The target was a metal-dependent phosphohydrolase from Thermodesulfobacteriota.

Target sequence, possibly a single domain: MNIPSIAQCAALMQRYGMWENIRHHSLVVARLADQIVSALARNRNALPVASRKLVVAGALLHDIAKTQCIEQGGDHARLGAEICRKHGYPEIAEIVAEHVILQQFDPKRYVHGHFTAKEIVYYADKRVRHHEIVHLDQRLQYILERYGQGDPRREEFITKNFNICVELEGYLFKWLDFPPQDLGRTK

Starting nanobody (VHH), numbered sequentially along the chain: EVQLVESGGGLVQPGRSLTLSCAASGFDVKSHFVGWYRQAPGKQRELVALILNGFIDYADSVKGRFTISRDNAKNSIYLQMNSLRPEDTALYYCAKLGSRKTEEPLTVENYWGQGTQVTVSS

Predicted starting complex, target first:
Amino acid sequence: MNIPSIAQCAALMQRYGMWENIRHHSLVVARLADQIVSALARNRNALPVASRKLVVAGALLHDIAKTQCIEQGGDHARLGAEICRKHGYPEIAEIVAEHVILQQFDPKRYVHGHFTAKEIVYYADKRVRHHEIVHLDQRLQYILERYGQGDPRREEFITKNFNICVELEGYLFKWLDFPPQDLGRTK
Amino acid sequence: EVQLVESGGGLVQPGRSLTLSCAASGFDVKSHFVGWYRQAPGKQRELVALILNGFIDYADSVKGRFTISRDNAKNSIYLQMNSLRPEDTALYYCAKLGSRKTEEPLTVENYWGQGTQVTVSS
Repeated sequence: MNIPSIAQCAALMQRYGMWENIRHHSLVVARLADQIVSALARNRNALPVASRKLVVAGALLHDIAKTQCIEQGGDHARLGAEICRKHGYPEIAEIVAEHVILQQFDPKRYVHGHFTAKEIVYYADKRVRHHEIVHLDQRLQYILERYGQGDPRREEFITKNFNICVELEGYLFKWLDFPPQDLGRTK
Repeated sequence: EVQLVESGGGLVQPGRSLTLSCAASGFDVKSHFVGWYRQAPGKQRELVALILNGFIDYADSVKGRFTISRDNAKNSIYLQMNSLRPEDTALYYCAKLGSRKTEEPLTVENYWGQGTQVTVSS
């Protein structure tokens, strides 16, 4: 498994011209994802745990294509995954591809305390609005206001994705030694 | 204007310690990739240690011997260098990795100090 270092992630952020606000968002997501994977590692009944290096690198690079797509259009999850594959990081590419919409929700693993890096990064990303840590209901309200546009079908898809994340939160925090409202707080 | 001023270099014997300091101005060290690079004669500049928002990366050659830290109140970063070896001899640079603000051109360059010489010799 080839996982980029923090310095290699920083170099990619520079190479792909990520705006400072998008980089800041990705750093907050990485901090939350790191807190989650570290807390899972403290729970002996949740082993084996996702690679901490993979979780952190995946979170740092999840929006690698966001600035480009804002400027030029396109699907930042798909293009970001292509960028990661190009640089020899296929495991990061899978995280990036699914950070907006998780493709497989698997409660059979979650009831045993097993969460992949994809699930951890997906969840951490939903807890961050810009650079602020928010509850999932605050995040949903923001997304509906900004992207729902009063379209019932669009709002239904957004709410469905959010409900999956709410369910994931419920499974995840049974295995952590802090509640969801304490995510981002230093112990 | 971004400025980075290194200090603390010198001549030391192998096995000894030094602490490098970097006073930064024109930006907040807590909000950017900052760290230490070094360049030995005839070699390319290489990463020594990088810090961002609590995430730290070290070159393999210095892991366990060097520690990067920062002081947000003084807007400074430090490099504690223990168990120094002759191969650590280099010009050490404090760096801020370039970043791109909204609507800026893609061309973003890193910022470097003038460097401080570390020489490890008997």

All structures, and every gain, loss or retention of binding, were computed rather than measured.

## Mutant 1: S99D

S99D in CDR3 gave a far poorer predicted binder than the starting design, which remained the baseline. S99 had lain against target E20 and hydrogen-bonded to it, whereas the mutant could not be placed reliably. Aspartate probably put a repelling negative charge where that glutamate had found a hydrogen-bond donor.

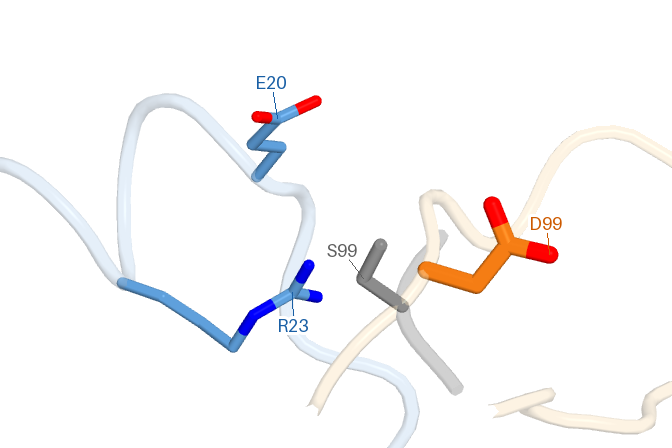
S99D beside target E20 and R23, with the old side chain in gray, the new one in orange and target residues in blue. Each close-up shows one of several predicted models, with close polar atoms joined by dashes; the text counts only contacts that most of the models share.

## Mutant 2: L52Y and N53Y

The CDR2 pair L52Y and N53Y made a poorer predicted binder and was dropped. L52 had rested on target L27, while N53 only grazed target L27 and R31. The mutant's pose was uncertain. Two aromatic rings may have crowded this helix face, though neither mutation was tested alone.

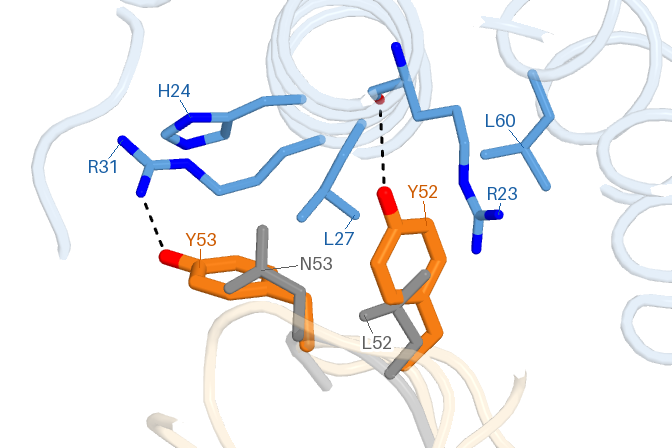
L52Y and N53Y with target R23, H24, L27, R31 and L60.

## Mutant 3: F33V

With F33V in CDR1, the nanobody was a much poorer predicted binder, so F33 stayed. Its ring had covered target A10, M13 and R23, and no dependable pose emerged without it. Valine is also hydrophobic, but was probably too short to span these helical residues.

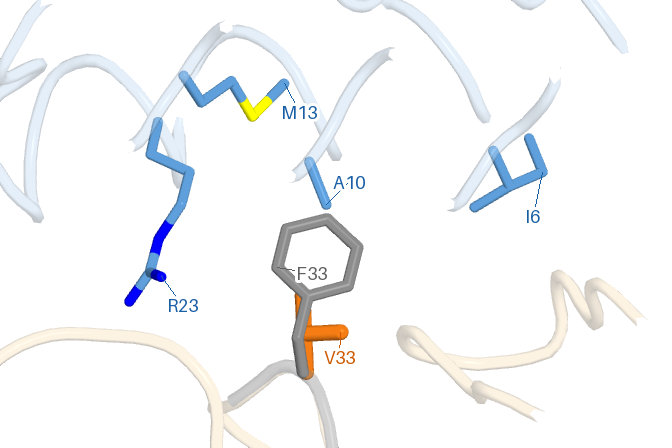
F33V overlaid on the baseline pose, with target I6, A10, M13 and R23.

## Mutant 4: F55V

F55V in CDR2 produced a far poorer predicted binder and was discarded. F55 had nestled among target I6, A30, R31, D34 and V56; the valine mutant had no convincing placement. The smaller side chain presumably left much of this surface, including its nonpolar residues, uncovered.

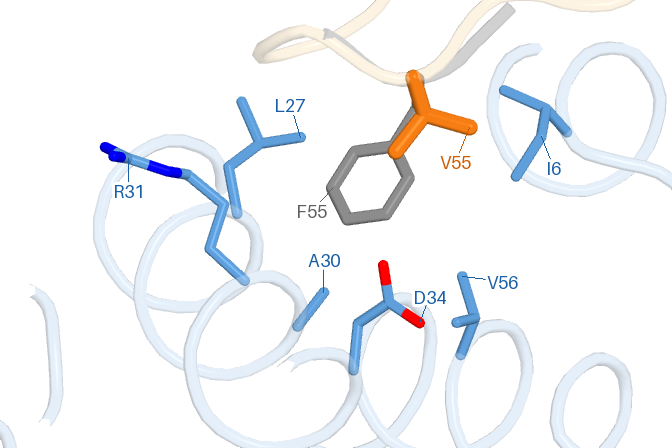
F55V overlaid on the baseline pose, with target I6, L27, A30, R31, D34 and V56.

## Mutant 5: G98T

The CDR3 mutant G98T was a better predicted binder and became the baseline. Glycine and threonine both hydrogen-bonded to target Q14 through the backbone, so the contacts did not explain the gain.

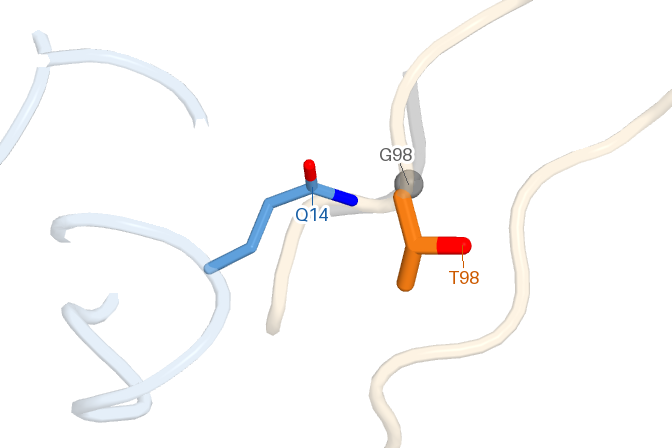
G98T with target Q14.

## Mutant 6: I56T

I56T in CDR2 left an about equally good predicted binder, and the baseline kept I56. Either side chain only brushed target I6, which suggested that this position contributed little to the interface.

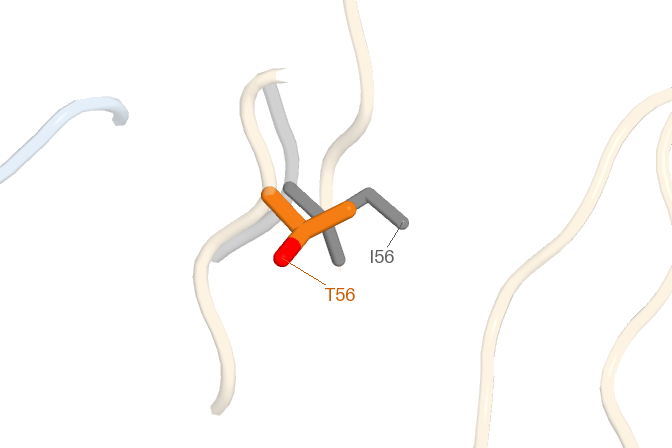
I56T, with no target residue near enough to be drawn.

## Mutant 7: R100M and T102I

Together, R100M and T102I in CDR3 yielded a far poorer predicted binder, and neither was kept. R100 had formed a salt bridge with target E71, lain along target G17 and W19, and hydrogen-bonded to the target backbone at G17 and E20. T102 had also leaned on W19. The mutant lacked a reliable pose. Methionine cannot supply arginine's charge or side-chain hydrogen-bond donors, a plausible cause, although T102I may have contributed.

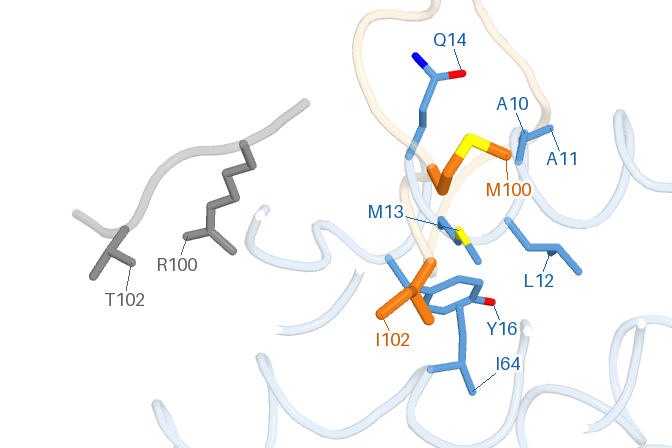
R100M and T102I overlaid on the baseline pose, with target residues including M13, Q14 and Y16.

## Mutant 8: F33I and D57L

Combining F33I in CDR1 with D57L in CDR2 gave a much poorer predicted binder, leaving the baseline unchanged. F33 had contacted target A10. D57 had sat against target I6 and A7, hydrogen-bonding to target S5 and the A7 backbone. No trustworthy pose was found. Aspartate suits the exposed backbone amides at the start of a helix and leucine does not, but the missing ring could also have mattered.

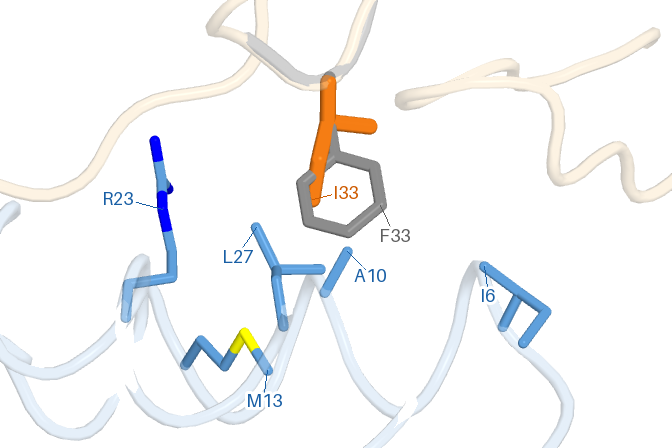
F33I overlaid on the baseline pose, with target I6, A10, M13, R23 and L27.

## Mutant 9: S31I and I56T

S31I in CDR1 plus I56T in CDR2 made a better predicted binder, and both were carried forward. S31 had no persistent contact, whereas I31 settled against target H24 and L27. Position 56 still only skimmed target I6. Elsewhere, binder H32 gained hydrogen bonds to target E20 and R23, binder F33 reached target I6, and binder T98 lost its backbone bond to target Q14. Since I56T alone had been neutral, the new hydrophobic contact at I31 was the likelier source of the gain.

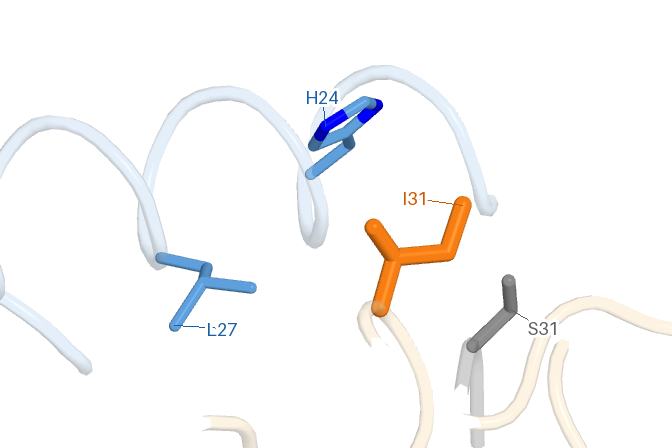
S31I with target H24 and L27.

## Mutant 10: H32W and T98Q

The mutant carrying H32W in CDR1 and T98Q in CDR3 was a far poorer predicted binder and was set aside. H32 had hydrogen-bonded to target E20 and R23, while T98 had scarcely reached target Q14. The new complex could not be modelled with confidence. Lost polar contacts or added bulk might have been responsible, but the two mutations could not be separated.

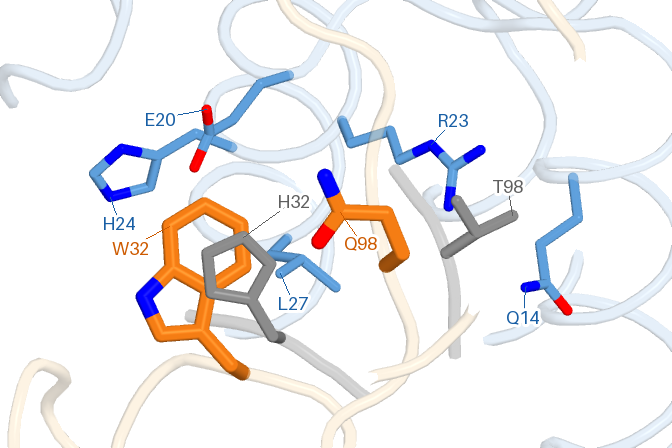
H32W and T98Q with target Q14, E20, R23, H24 and L27.

## Mutant 11: T102D

T102D in CDR3 resulted in a poorer predicted binder, so the baseline stood. Threonine had rested against target W19, which aspartate hardly touched, and binder H32 lost its hydrogen bond to target E20. A short, strongly hydrated carboxylate was probably an unfavorable partner for the tryptophan ring.

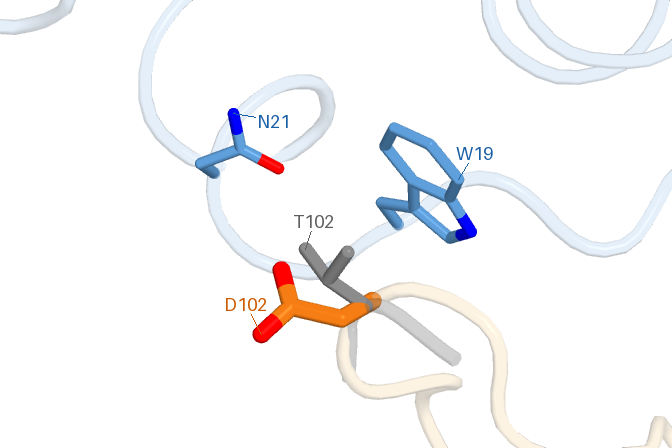
T102D with target W19 and N21.

## Mutant 12: K30G and T98G

K30G in CDR1 and the reversion T98G in CDR3 produced a better predicted binder, which became the baseline. Position 30 stayed in marginal contact with target L27. Where T98 had only grazed target Q14, G98 made backbone hydrogen bonds to target Q14 and R23. Meanwhile, binder H32 lost its bonds to target E20 and R23, and binder L97 lost contact with Q14. Glycine may have let the loop approach more closely, but threonine had been preferred in mutant 5, so either the surroundings had changed that preference or K30G supplied the gain.

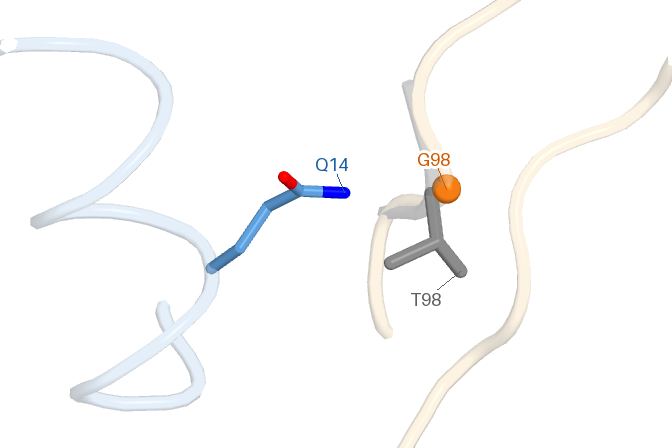
T98G with target Q14.

## Mutant 13: G54Q

With G54Q in CDR2, the design became a better predicted binder, and the mutation was retained. G54 had made no lasting contact. Glutamine lay along target R31 and hydrogen-bonded to target D34, so its length and amide group appeared to suit this charged stretch of helix.

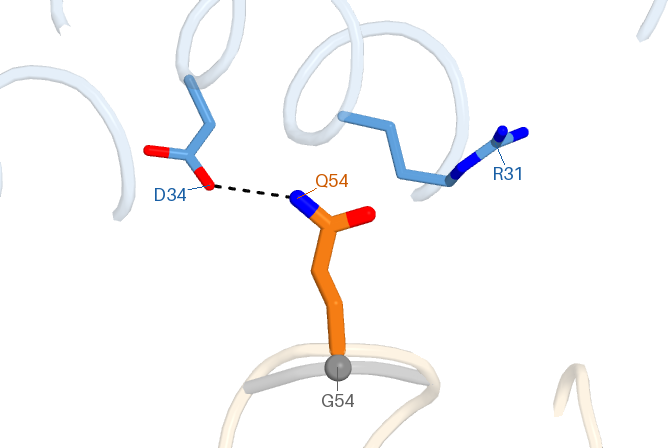
G54Q with target R31 and D34.

## Mutant 14: T102K and E103G

The CDR3 mutations T102K and E103G gave a better predicted binder and entered the baseline. K102 rested on target W19 as threonine had, while G103 gave up the glutamate's faint contact with that ring. The contacts offered no clear explanation. Lysine can interact favorably with an aromatic face, and removing a negative charge near the loop bearing target E20 might also have helped.

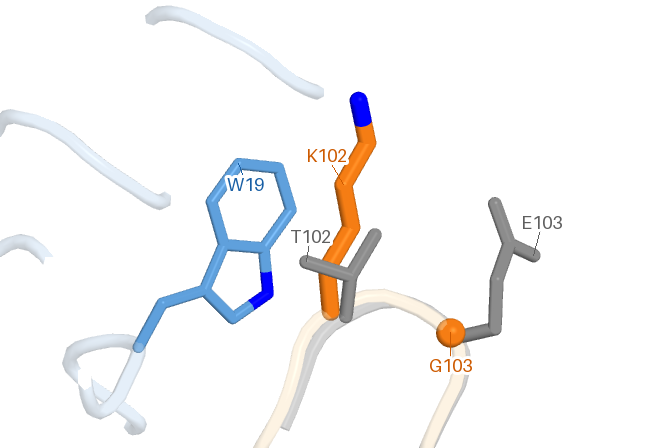
T102K and E103G with target W19.

## Mutant 15: F33I and L50R

Pairing F33I in CDR1 with L50R in CDR2 made a far poorer predicted binder, and both were rejected. F33 had pressed against target I6, A10 and M13, but I33 only brushed target A10 and R23. L50 had covered target I6 and A7, whereas R50 kept just A7. Binder I31 and F55 also lost contact with target L27, and binder H32 with target E20. A smaller side chain and a new charge on this nonpolar patch may together have loosened the wider interface.

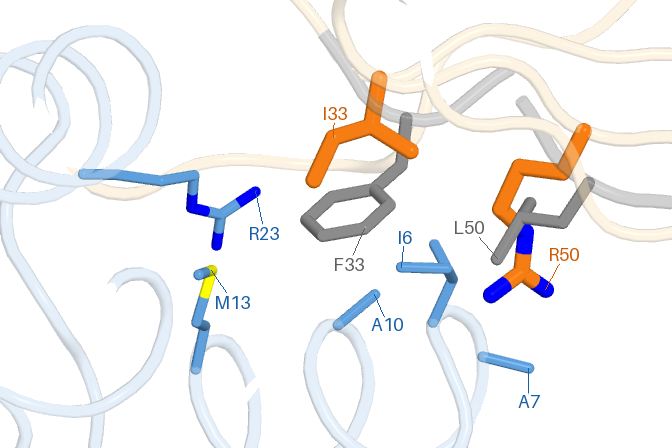
L50R and F33I with target I6, A7, A10, M13 and R23.

## Mutant 16: D57V and K102V

D57V in CDR2 with K102V in CDR3 was a much poorer predicted binder and was not adopted. D57 had hydrogen-bonded to target S5 and the backbone of target I6 and A7, while K102 had lain on target W19. The mutant's placement was unresolved. Valine's side chain cannot cap a helix with hydrogen bonds, which would also fit the leucine in mutant 8, though position 57 was never changed alone.

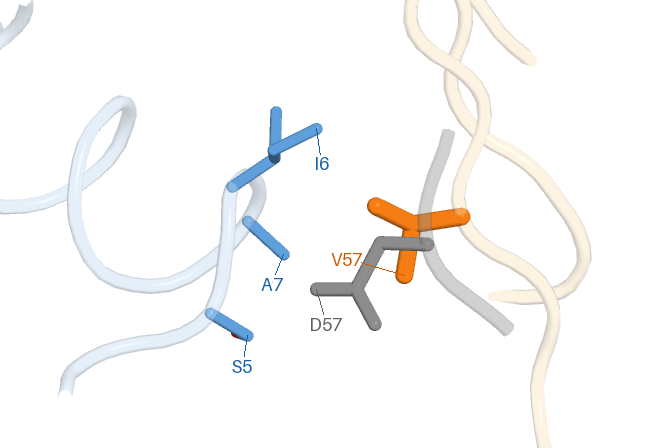
D57V with target S5, I6 and A7.

## Final design

Mutant 14 was the best overall, a far better predicted binder than the start, with a confidently modelled interface. It carried K30G, S31I, G54Q, I56T, T102K and E103G.

Final sequence: EVQLVESGGGLVQPGRSLTLSCAASGFDVGIHFVGWYRQAPGKQRELVALILNQFTDYADSVKGRFTISRDNAKNSIYLQMNSLRPEDTALYYCAKLGSRKKGEPLTVENYWGQGTQVTVSS

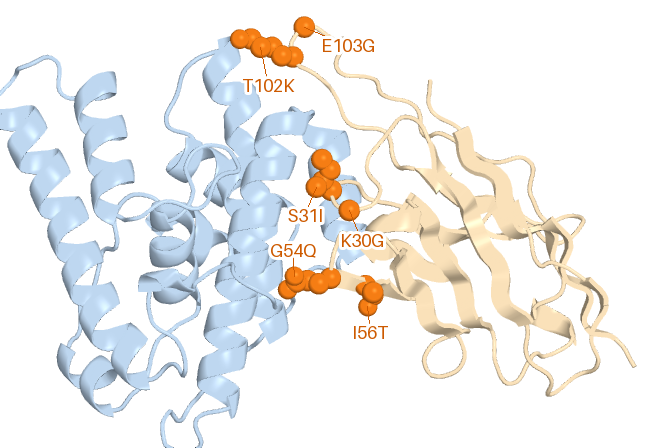
The final complex, with the target in pale blue, the binder in pale orange and side chains that differ from the start as orange spheres.

## What the predictions favored

On the target's helices, the predictions favored large hydrophobic side chains: binder F33 over target I6, A10 and M13, and binder F55 among target I6, L27, A30 and V56. Aliphatic binder residues I31, L50 and L52 extended that cover.

Polar contacts completed the preferred interface. Binder D57 accepted hydrogen bonds at the helix start around target S5, binder Q54 reached target D34, and the hydroxyl of binder S99 met target E20. Binder R100 linked the target's G17 loop to E71, binder K102 lay on target W19, and binder G98 and N110 bonded to target Q14. Binder position 56 tolerated isoleucine or threonine, and position 98 took glycine or threonine depending on context.

The clearest changes to avoid were shrinking either phenylalanine to valine and placing aspartate at binder position 99 or 102. On the weaker evidence of paired mutations, the predictions also disfavored nonpolar replacements for binder D57 or R100, arginine at 50, glutamine at 98, and bulkier aromatics at 32, 52 and 53.